Scientist: A histidine sits in a loop of this target, a bacterial antibiotic biosynthesis monooxygenase, between the helical and strand portions of the site that our antibody Fv faces.

The target sequence is: MTVLVTAEVQGQTRQGYEGMFSALSDGLKQAPGFVLHTAHPIEGGWRIIEVWQSKAEADQFFAKQVAPHLPPGIHPKRSIQELHSLLRS

The starting Fv is: VH: QVQLVQSGAEVKKPGASVKVSCKASGYTFTDYTMHWVRQAPGQGLEWMGWIKIKKRKTNYAQKVQGRVTMTADTSTSTAYMDLRSLRSDDTAVYYCARGDNDDLLQVWGQGTTVTVSS VL: DIVMTQTPLSLSVTPGQPASISCKSSQSVVNRHLTDELYWYLQKPGQPPQLLIYEAWFHVSGVPDRFSGSGSGTDFTLKISRVEAEDVGIYYCMQSLQDPYTFGQGTKVEIK

The two are predicted to dock like this:
């Protein structure tokens, strides 16, 4: 089931996000089940919004590739929602 | 450097009270929840409660409800746990731990040994 | 209260061999955001607990790749693919879905 993954990353900065994006983007594009990645600043941190073909694939990528690259003391607050429909260009 | 430094060991008699301090440094003290967890000798970990510093809201484990008070002094970035009417089974190491996203306890104090004996 | 039950309570492991620890909760620890409020800690002798895994799966920074968490709902596993001398201590699972937060009994891991 396709999912929307939202992560609110309190304490993340523009430099921190851009460093992680640079380190992870090639792996993300090749990750099984990856559909899209977006991000924007919020008060005190950053919000990441992604679409994946399944929760399991999103969790596996996060566990293996994202969590090890997070700065010490930065722990995203994640929310998963099942998507009813997805339309792409 | 995020750090929690607790007060020193205490020896108390049954019926007394103890107040353990936890001084925070390296972060904005009021933005986080502080938890208290204890461990009796040779036993597992037991959660005692939390205080949300900014809101001054607390929640205590039922086993210590009525005997515990958790407070904070924002001017000194120090959290306190006051346990009253001590019993011998309150003998434990008491830890403070910062709650990242409220419930993620990554940063812990060094522990404070409280011994209750007659 | 949510009861957390760990098995085994003690493990004696030859260095370089795998270890596996089970944690079962008396009810689901899945929150409204479909994440598991399940944590793994290691307590080395004389030290405070050290967080290893959050949300059942995810390393905190600095945790070696030989540690992996898995499971969902009520059944969780911590695996160490190759036990090293520094891995000795007592492992605890914890749930934070509801107050009071509760820990498992602990699993003591030793080198034999």
């Amino acid at each position: 089931m396709t999912v929307l993954v939202t992560a609110e990353v309190q304490g993340q900065t523009r430099q921190g996000y851009e460093g992680m994006f640079s380190a992870l983007s090639d792996g993300l594009k090749q990750a099984p089940g990856f559909v899209l990645h977006t991000a924007h600043p919020i008060e005190g941190g950053w919000r990441i919004i992604e679409v994946w073909q399944s929760k399991a694939e999103a969790d596996q990528f996060f566990a293996k590739q994202v969590a090890p690259h997070l700065p010490p003391g930065i722990h995203p607050k994640r929310s998963i929602q099942e998507l009813h429909s997805l339309l792409r260009s | 450097q995020v750090q929690l430094v607790q007060s020193g060991a205490e020896v108390k008699k049954p019926g007394a009270s103890v107040k353990v301090s936890c001084k925070a440094s390296g972060y904005t003290f009021t933005d986080y929840t502080m938890h208290w967890v204890r461990q009796a000798p040779g036993q597992g970990l037991e959660w005692m409660g939390w205080i949300k510093i900014k809101k001054r809201k607390t929640n205590y484990a039922q086993k210590v409800q009525g005997r515990v008070t958790m407070t904070a002094d924002t001017s000194t970035s120090t959290a306190y746990m006051d346990l009253r009417s001590l019993r011998s089974d309150d003998t434990a190491v008491y830890y403070c731990a910062r709650g990242d996203n409220d419930d993620l306890l990554q940063v812990w104090g060094q522990g404070t040994t409280v011994t209750v004996s007659s | 209260d949510i009861v957390m039950t760990q098995t085994p309570l003690s493990l004696s492991v030859t260095p370089g061999q795998p270890a596996s620890i089970s944690c079962k909760s008396s009810q689901s620890v899945v929150n409204r955001h479909l994440t598991d409020e399940l944590y793994w800690y290691l307590q080395k002798p004389g030290q405070p607990p050290q967080l290893l895994i959050y949300e059942a799966w995810f390393h905190v920074s600095g945790v070696p790749d030989r540690f992996s968490g898995s499971g969902s709902g009520t059944d969780f596993t911590l695996k160490i693919s190759r036990v090293e001398a520094e891995d000795v201590g007592i492992y605890y699972c914890m749930q934070s879905l509801q107050d009071p937060y509760t820990f498992g009994q602990g699993t003591k891991v030793e080198i034999k």

How are the two arranged?

Colleague: Every structure and binding effect here comes from computation, with nothing measured at the bench. H: and L: mark the antibody's heavy and light chains, and target residues have no prefix. Numbering runs sequentially along each chain.

That histidine is H75, contacted by CDR-H3 and the framework residue L:Y54. CDR-L1 lies along the strand from R78 to I80, while CDR-L2 reaches the helical surface around F62.

Scientist: What does H to R at position L:59 do? This CDR-L2 histidine only grazes A67.

Colleague: The variant ranks higher and becomes the best design so far. Arginine brushes A63, A67 and P68. Its flexible reach may suit this helical surface, though such light contacts explain little.

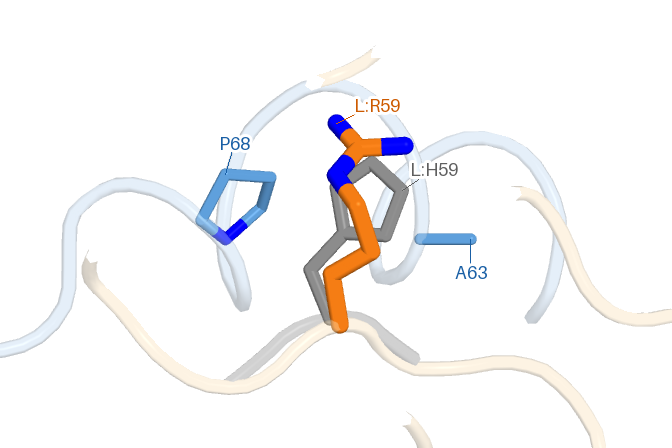
H to R at position L:59 near A63 and P68, with the old side chain gray, the new one orange and target residues blue. The close-ups each come from a single predicted structure, whose polar contacts are dashed; some don't hold up in repeat predictions, and the text doesn't count them.

Scientist: In CDR-L1, L:T35 rests against R78. How about T to S at position L:35?

Colleague: That is expected to reduce affinity, so threonine stays. No reliable pose emerges. Serine keeps the hydroxyl but lacks the methyl group, which may provide useful packing against R78.

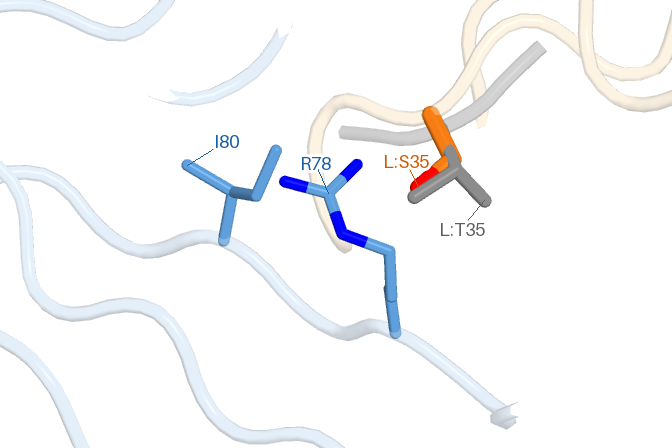
T to S at position L:35, with R78 and I80.

Scientist: And L to F at position H:104, where the CDR-H3 leucine lies against H75?

Colleague: It is a poorer predicted binder, and leucine remains. The variant's placement is uncertain, but a larger, rigid ring may fit badly beside the histidine.

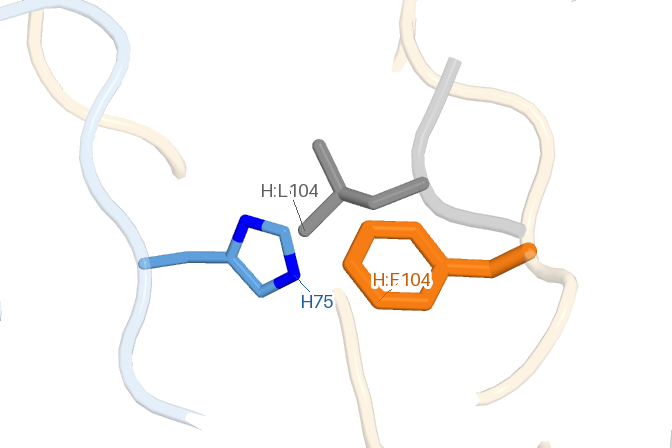
L to F at position H:104, beside H75.

Scientist: Suppose we combine N to H at position H:101 with E to R at position L:55. The asparagine hydrogen-bonds to the H75 backbone and packs against K77, while the glutamate skims P76 and R78.

Colleague: The pair ranks far lower and is dropped, with no dependable pose. Histidine might disrupt the backbone bond, or arginine might repel R78, but their effects cannot be separated.

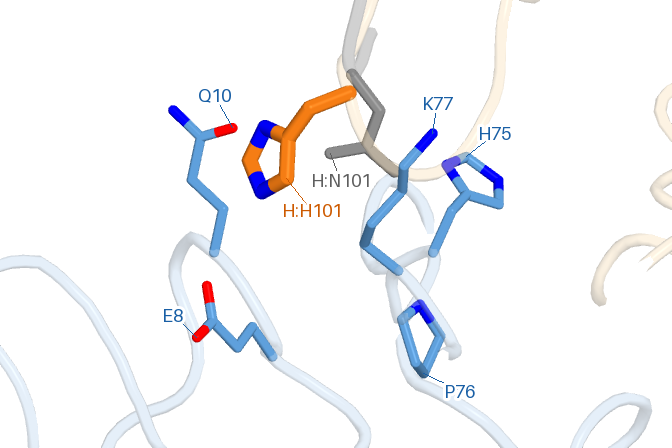
N to H at position H:101, laid onto the earlier design's pose near H75, P76 and K77.

Scientist: L:F58 in CDR-L2 nestles among D59, F62, A63 and R78. What about F to Y at position L:58?

Colleague: Tyrosine is predicted to diminish binding, so phenylalanine stays. The geometry is unresolved. Perhaps the added hydroxyl lacks room or a hydrogen-bond partner.

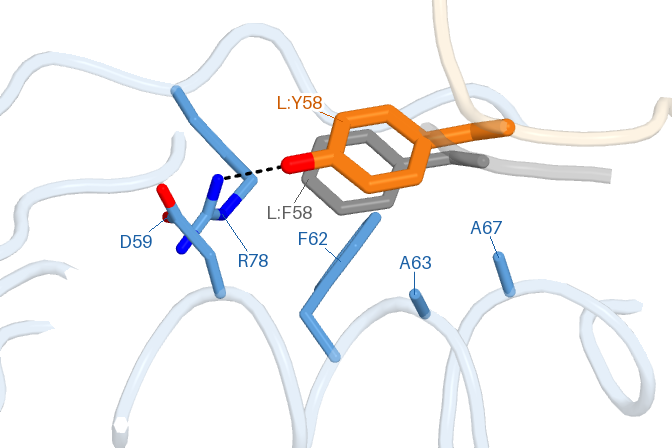
F to Y at position L:58, among D59, F62, A63 and R78.

Scientist: With those same neighbors, how does F to P at position L:58 fare?

Colleague: It is predicted to destabilize the complex greatly and is set aside. There is no trustworthy pose, but proline removes the aromatic surface and restricts the backbone, so packing and loop shape could both suffer.

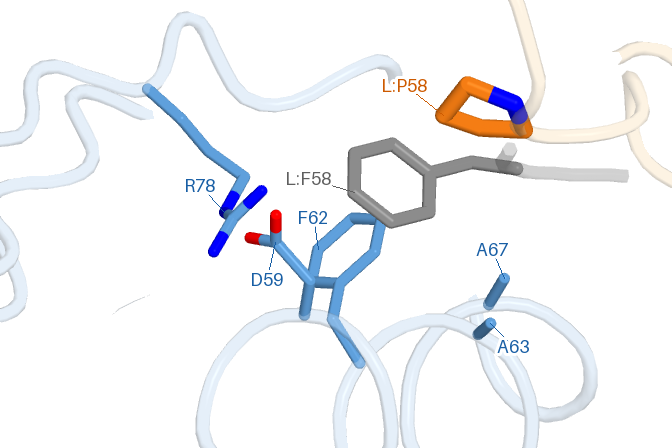
F to P at position L:58, among D59, F62, A63 and R78.

Scientist: L:R59 lightly touches A63, A67 and P68. What follows from R to Y at position L:59?

Colleague: A much poorer predicted binder, so arginine is retained. The variant cannot be placed with confidence. A stiff ring may adapt to this surface less readily than arginine does.

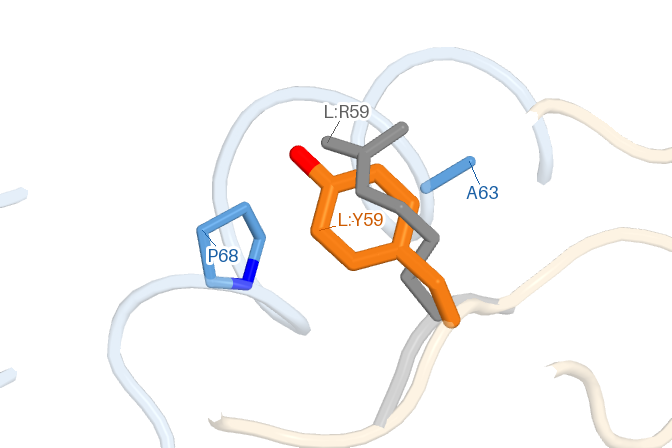
R to Y at position L:59, near A63 and P68.

Scientist: Consider H to S at position L:33. This CDR-L1 histidine packs and hydrogen-bonds with S79, and its backbone bonds to that of I80.

Colleague: The ranking is about the same, and histidine stays. Serine preserves all those interactions, although L:F58 loses its packing against D59. The ring seems dispensable, plausibly because backbone pairing does not require it.

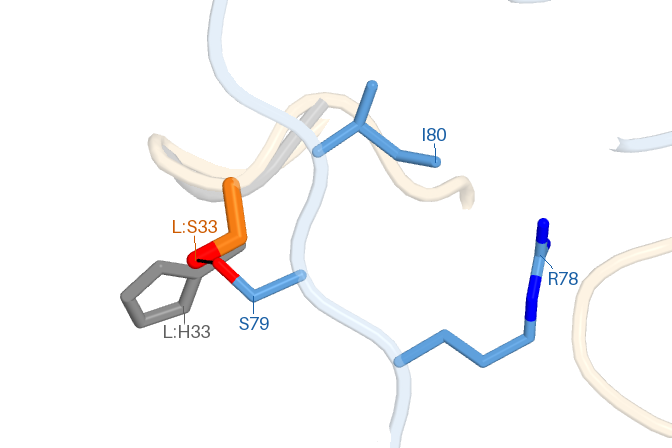
H to S at position L:33, alongside R78, S79 and I80.

Scientist: What about Y to R at position H:32 together with L to R at position L:34? The CDR-H1 tyrosine has no steady target contact, and the CDR-L1 leucine leans on I80.

Colleague: Predicted binding is essentially unchanged, so neither is kept. H:R32 grazes G73, and H:D100 gains packing against H75. L:R34 packs against I80 and E82, forming a salt bridge with the latter. The cost of pulling charged groups out of water may offset these additions.

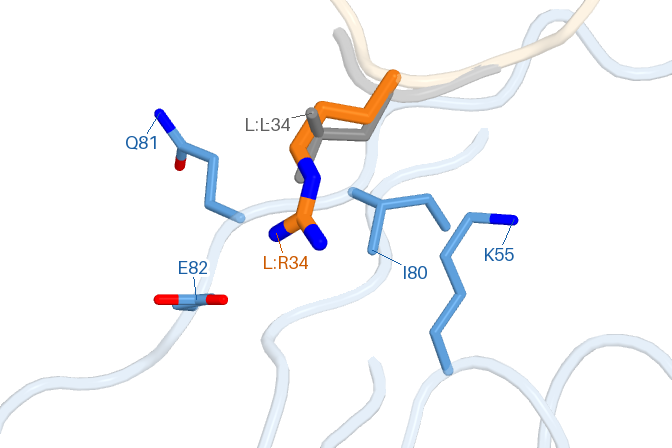
L to R at position L:34, with K55, I80, Q81 and E82.

Scientist: And L to N at position L:34 alone, replacing that same leucine against I80?

Colleague: This is expected to enhance affinity and is carried forward. Asparagine still packs against I80 and adds a hydrogen bond to its backbone. The amide probably satisfies an exposed polar group on the strand.

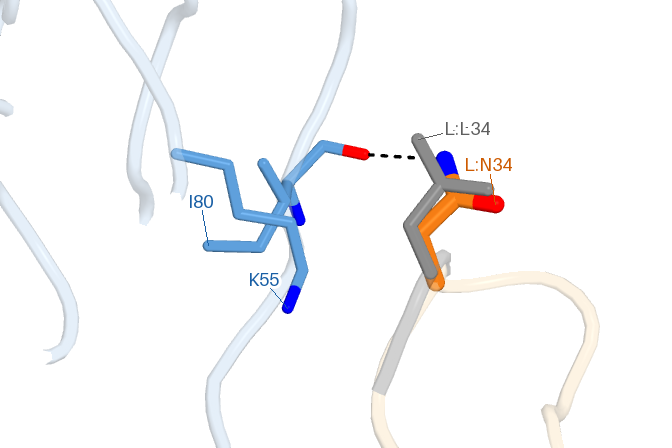
L to N at position L:34, near K55 and I80.

Scientist: H:N101 bonds to the backbone of H75. What happens with N to G at position H:101?

Colleague: The variant ranks lower, so asparagine stays. The backbones of the glycine and H:D31 now bond to Q10, H:Y32 packs against Q10, and H:D103 forms a salt bridge with K77. These gains apparently fail to repay the lost H75 bond and the lost packing of L:F58 against A67. Glycine may also loosen the loop.

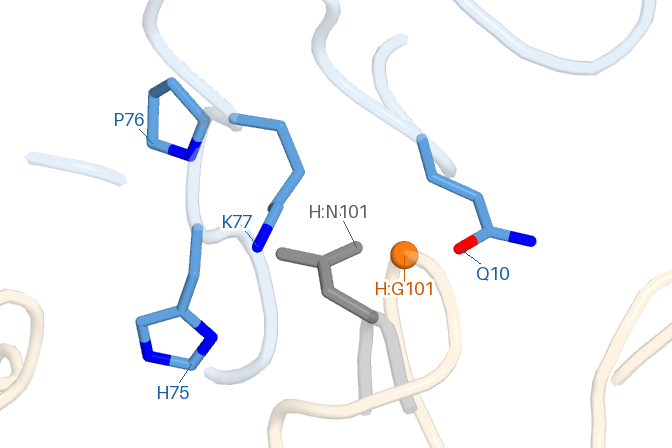
N to G at position H:101, with Q10, H75 and K77.

Scientist: With L:N34 in place, how does R to Y at position L:59 compare? The arginine still brushes A63, A67 and P68.

Colleague: It is predicted to diminish binding here too, and is not adopted. Tyrosine packs against P68, but L:F58 loses A67, suggesting that the new ring disturbs its neighbor.

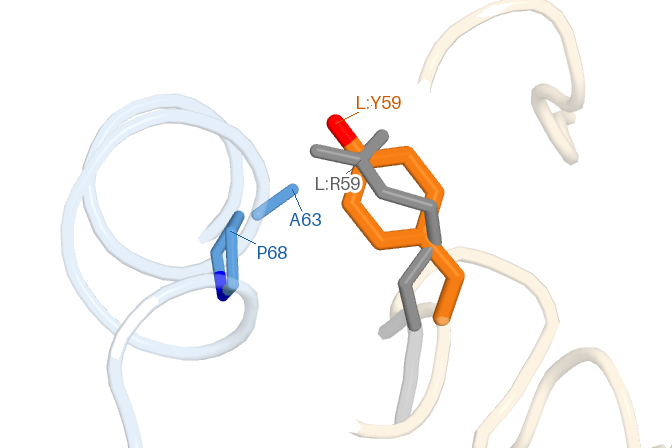
R to Y at position L:59, beside A63 and P68.

Scientist: L:F58 currently contacts F62, A63, A67 and R78. What of F to M at position L:58?

Colleague: It ranks about level, leaving phenylalanine in place. Methionine holds F62 and R78 in a shifted pose. H:D31, H:Y32 and H:N101 pick up Q10, while the bonds from H:N101 to H75 and from L:S61 to L70 disappear. A flexible hydrophobic side chain seems tolerable, though the rearrangement complicates the comparison.

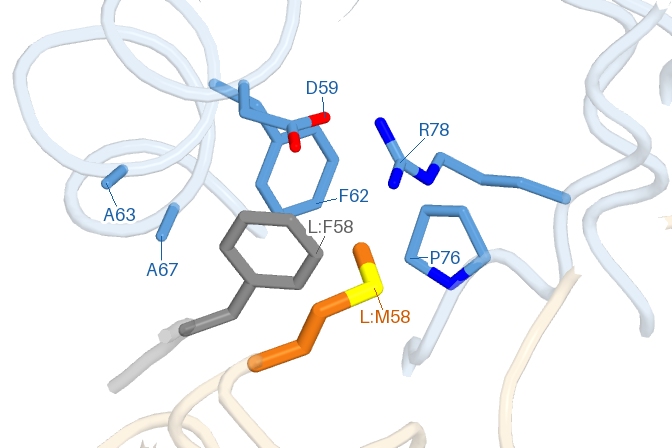
F to M at position L:58, among F62, A63, A67 and R78.

Scientist: Take Q to D at position H:106 with W to L at position L:57. The CDR-H3 glutamine hydrogen-bonds to H75, and the CDR-L2 tryptophan just reaches Q60 and A63.

Colleague: Together they are predicted to boost binding greatly, giving the best design so far. H:D106 packs against H75, and L:L57 against D59. A carboxylate may complement the histidine, and leucine may settle against the helix more easily than bulky tryptophan. Neither substitution can be credited alone.

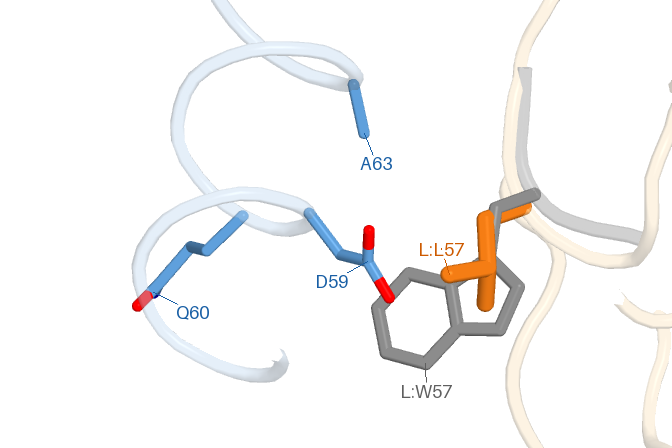
W to L at position L:57, near D59, Q60 and A63.

Scientist: L:R32 in CDR-L1 makes no lasting target contact. What does R to E at position L:32 do?

Colleague: It yields a better predicted binder and is kept. Glutamate has no steady partner either, and L:F58 loses packing against D59, so contacts do not explain the gain. Longer-range electrostatics or loop shape might.

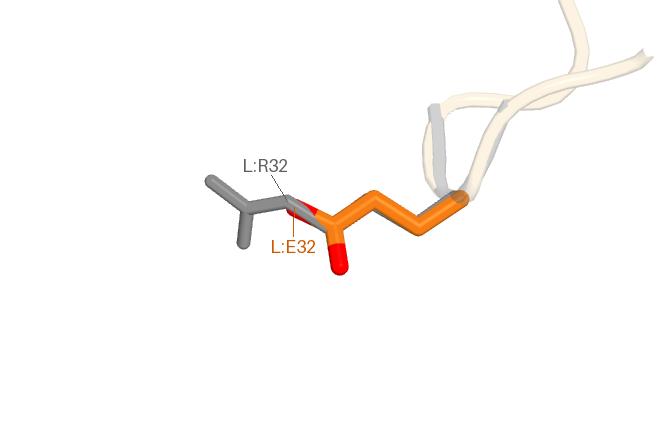
R to E at position L:32, with no target residue close enough to draw.

Scientist: How about D to V at position H:100, where the CDR-H3 aspartate now hydrogen-bonds to H75?

Colleague: Valine is predicted to destabilize the complex, so aspartate remains. Valine packs against H75, and H:D31, H:Y32 and H:N101 gain contacts with Q10. That probably compensates poorly for losing the polar bond.

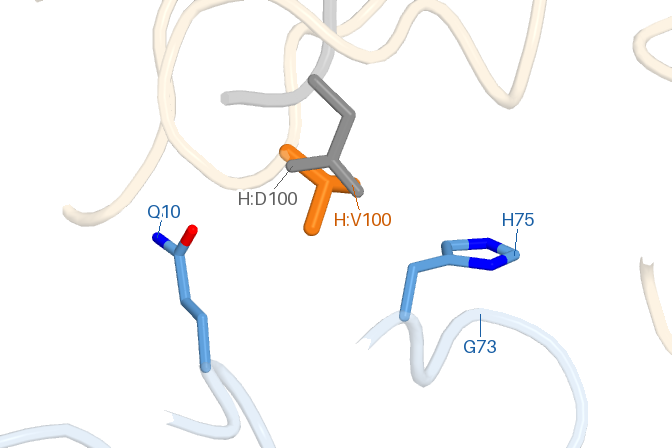
D to V at position H:100, with Q10, G73 and H75.

Scientist: And N to G at position L:34, where asparagine packs against I80 and bonds to its backbone?

Colleague: That ranks lower, and asparagine is retained. Glycine makes only glancing contact with K55 and I80. Losing both the packing and the hydrogen bond is the likely cause.

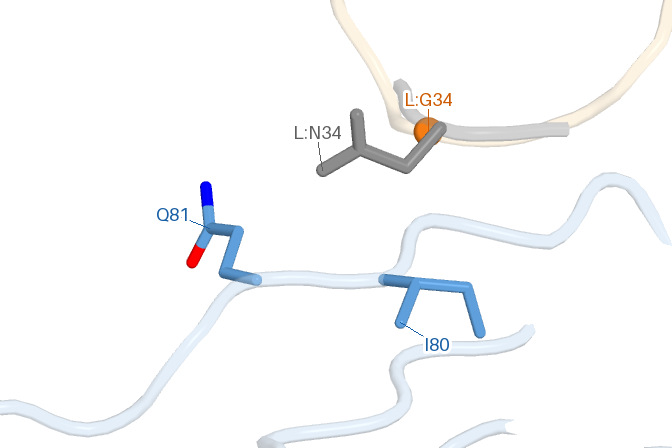
N to G at position L:34, near I80 and Q81.

Scientist: Which design comes out best overall?

Colleague: The one carrying H:D106, L:E32, L:N34, L:L57 and L:R59. It ranks far higher than the start, and its interface is predicted with confidence.

Its sequence is: VH: QVQLVQSGAEVKKPGASVKVSCKASGYTFTDYTMHWVRQAPGQGLEWMGWIKIKKRKTNYAQKVQGRVTMTADTSTSTAYMDLRSLRSDDTAVYYCARGDNDDLLDVWGQGTTVTVSS VL: DIVMTQTPLSLSVTPGQPASISCKSSQSVVNEHNTDELYWYLQKPGQPPQLLIYEALFRVSGVPDRFSGSGSGTDFTLKISRVEAEDVGIYYCMQSLQDPYTFGQGTKVEIK

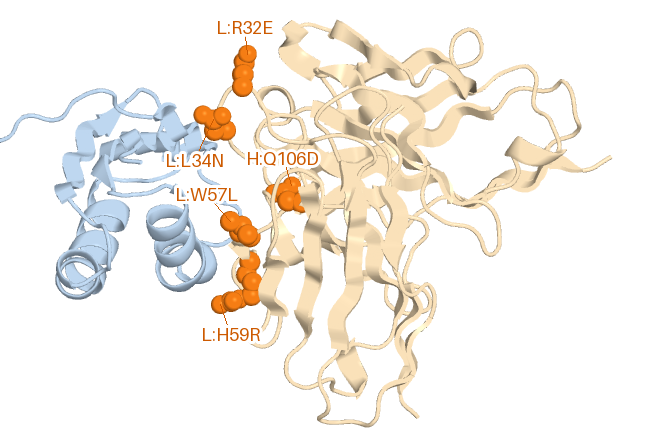
The final complex, with the target pale blue, the binder pale orange and side chains that differ from the start as orange spheres.

Scientist: So what does this target want from a binder?

Colleague: Around H75, the predictions favor compact polar partners, with H:D100 bonding to the histidine and H:N101 to its backbone, supported by packing from H:L104 and L:Y54. Along the strand, they favor threonine at L:35 against R78 and an amide at L:34 for the I80 backbone. Either histidine or serine serves at L:33.

On the helical side, they favor a sizable nonpolar residue at L:58, phenylalanine or methionine, against F62 and R78, with arginine at L:59. H:D106 and L:L57 are supported only as a pair, and glutamate is preferred to arginine at L:32 without any steady contact.

The predictions disfavor glycine at H:101 or L:34, valine at H:100, serine at L:35, phenylalanine at H:104, tyrosine at L:58 or L:59, proline at L:58, and H:H101 combined with L:R55. Extra contacts with Q10 or E82 come with no better ranking, so preserving the hydrogen bonds and close fit around H75, R78 and I80 appears to matter more than widening the interface.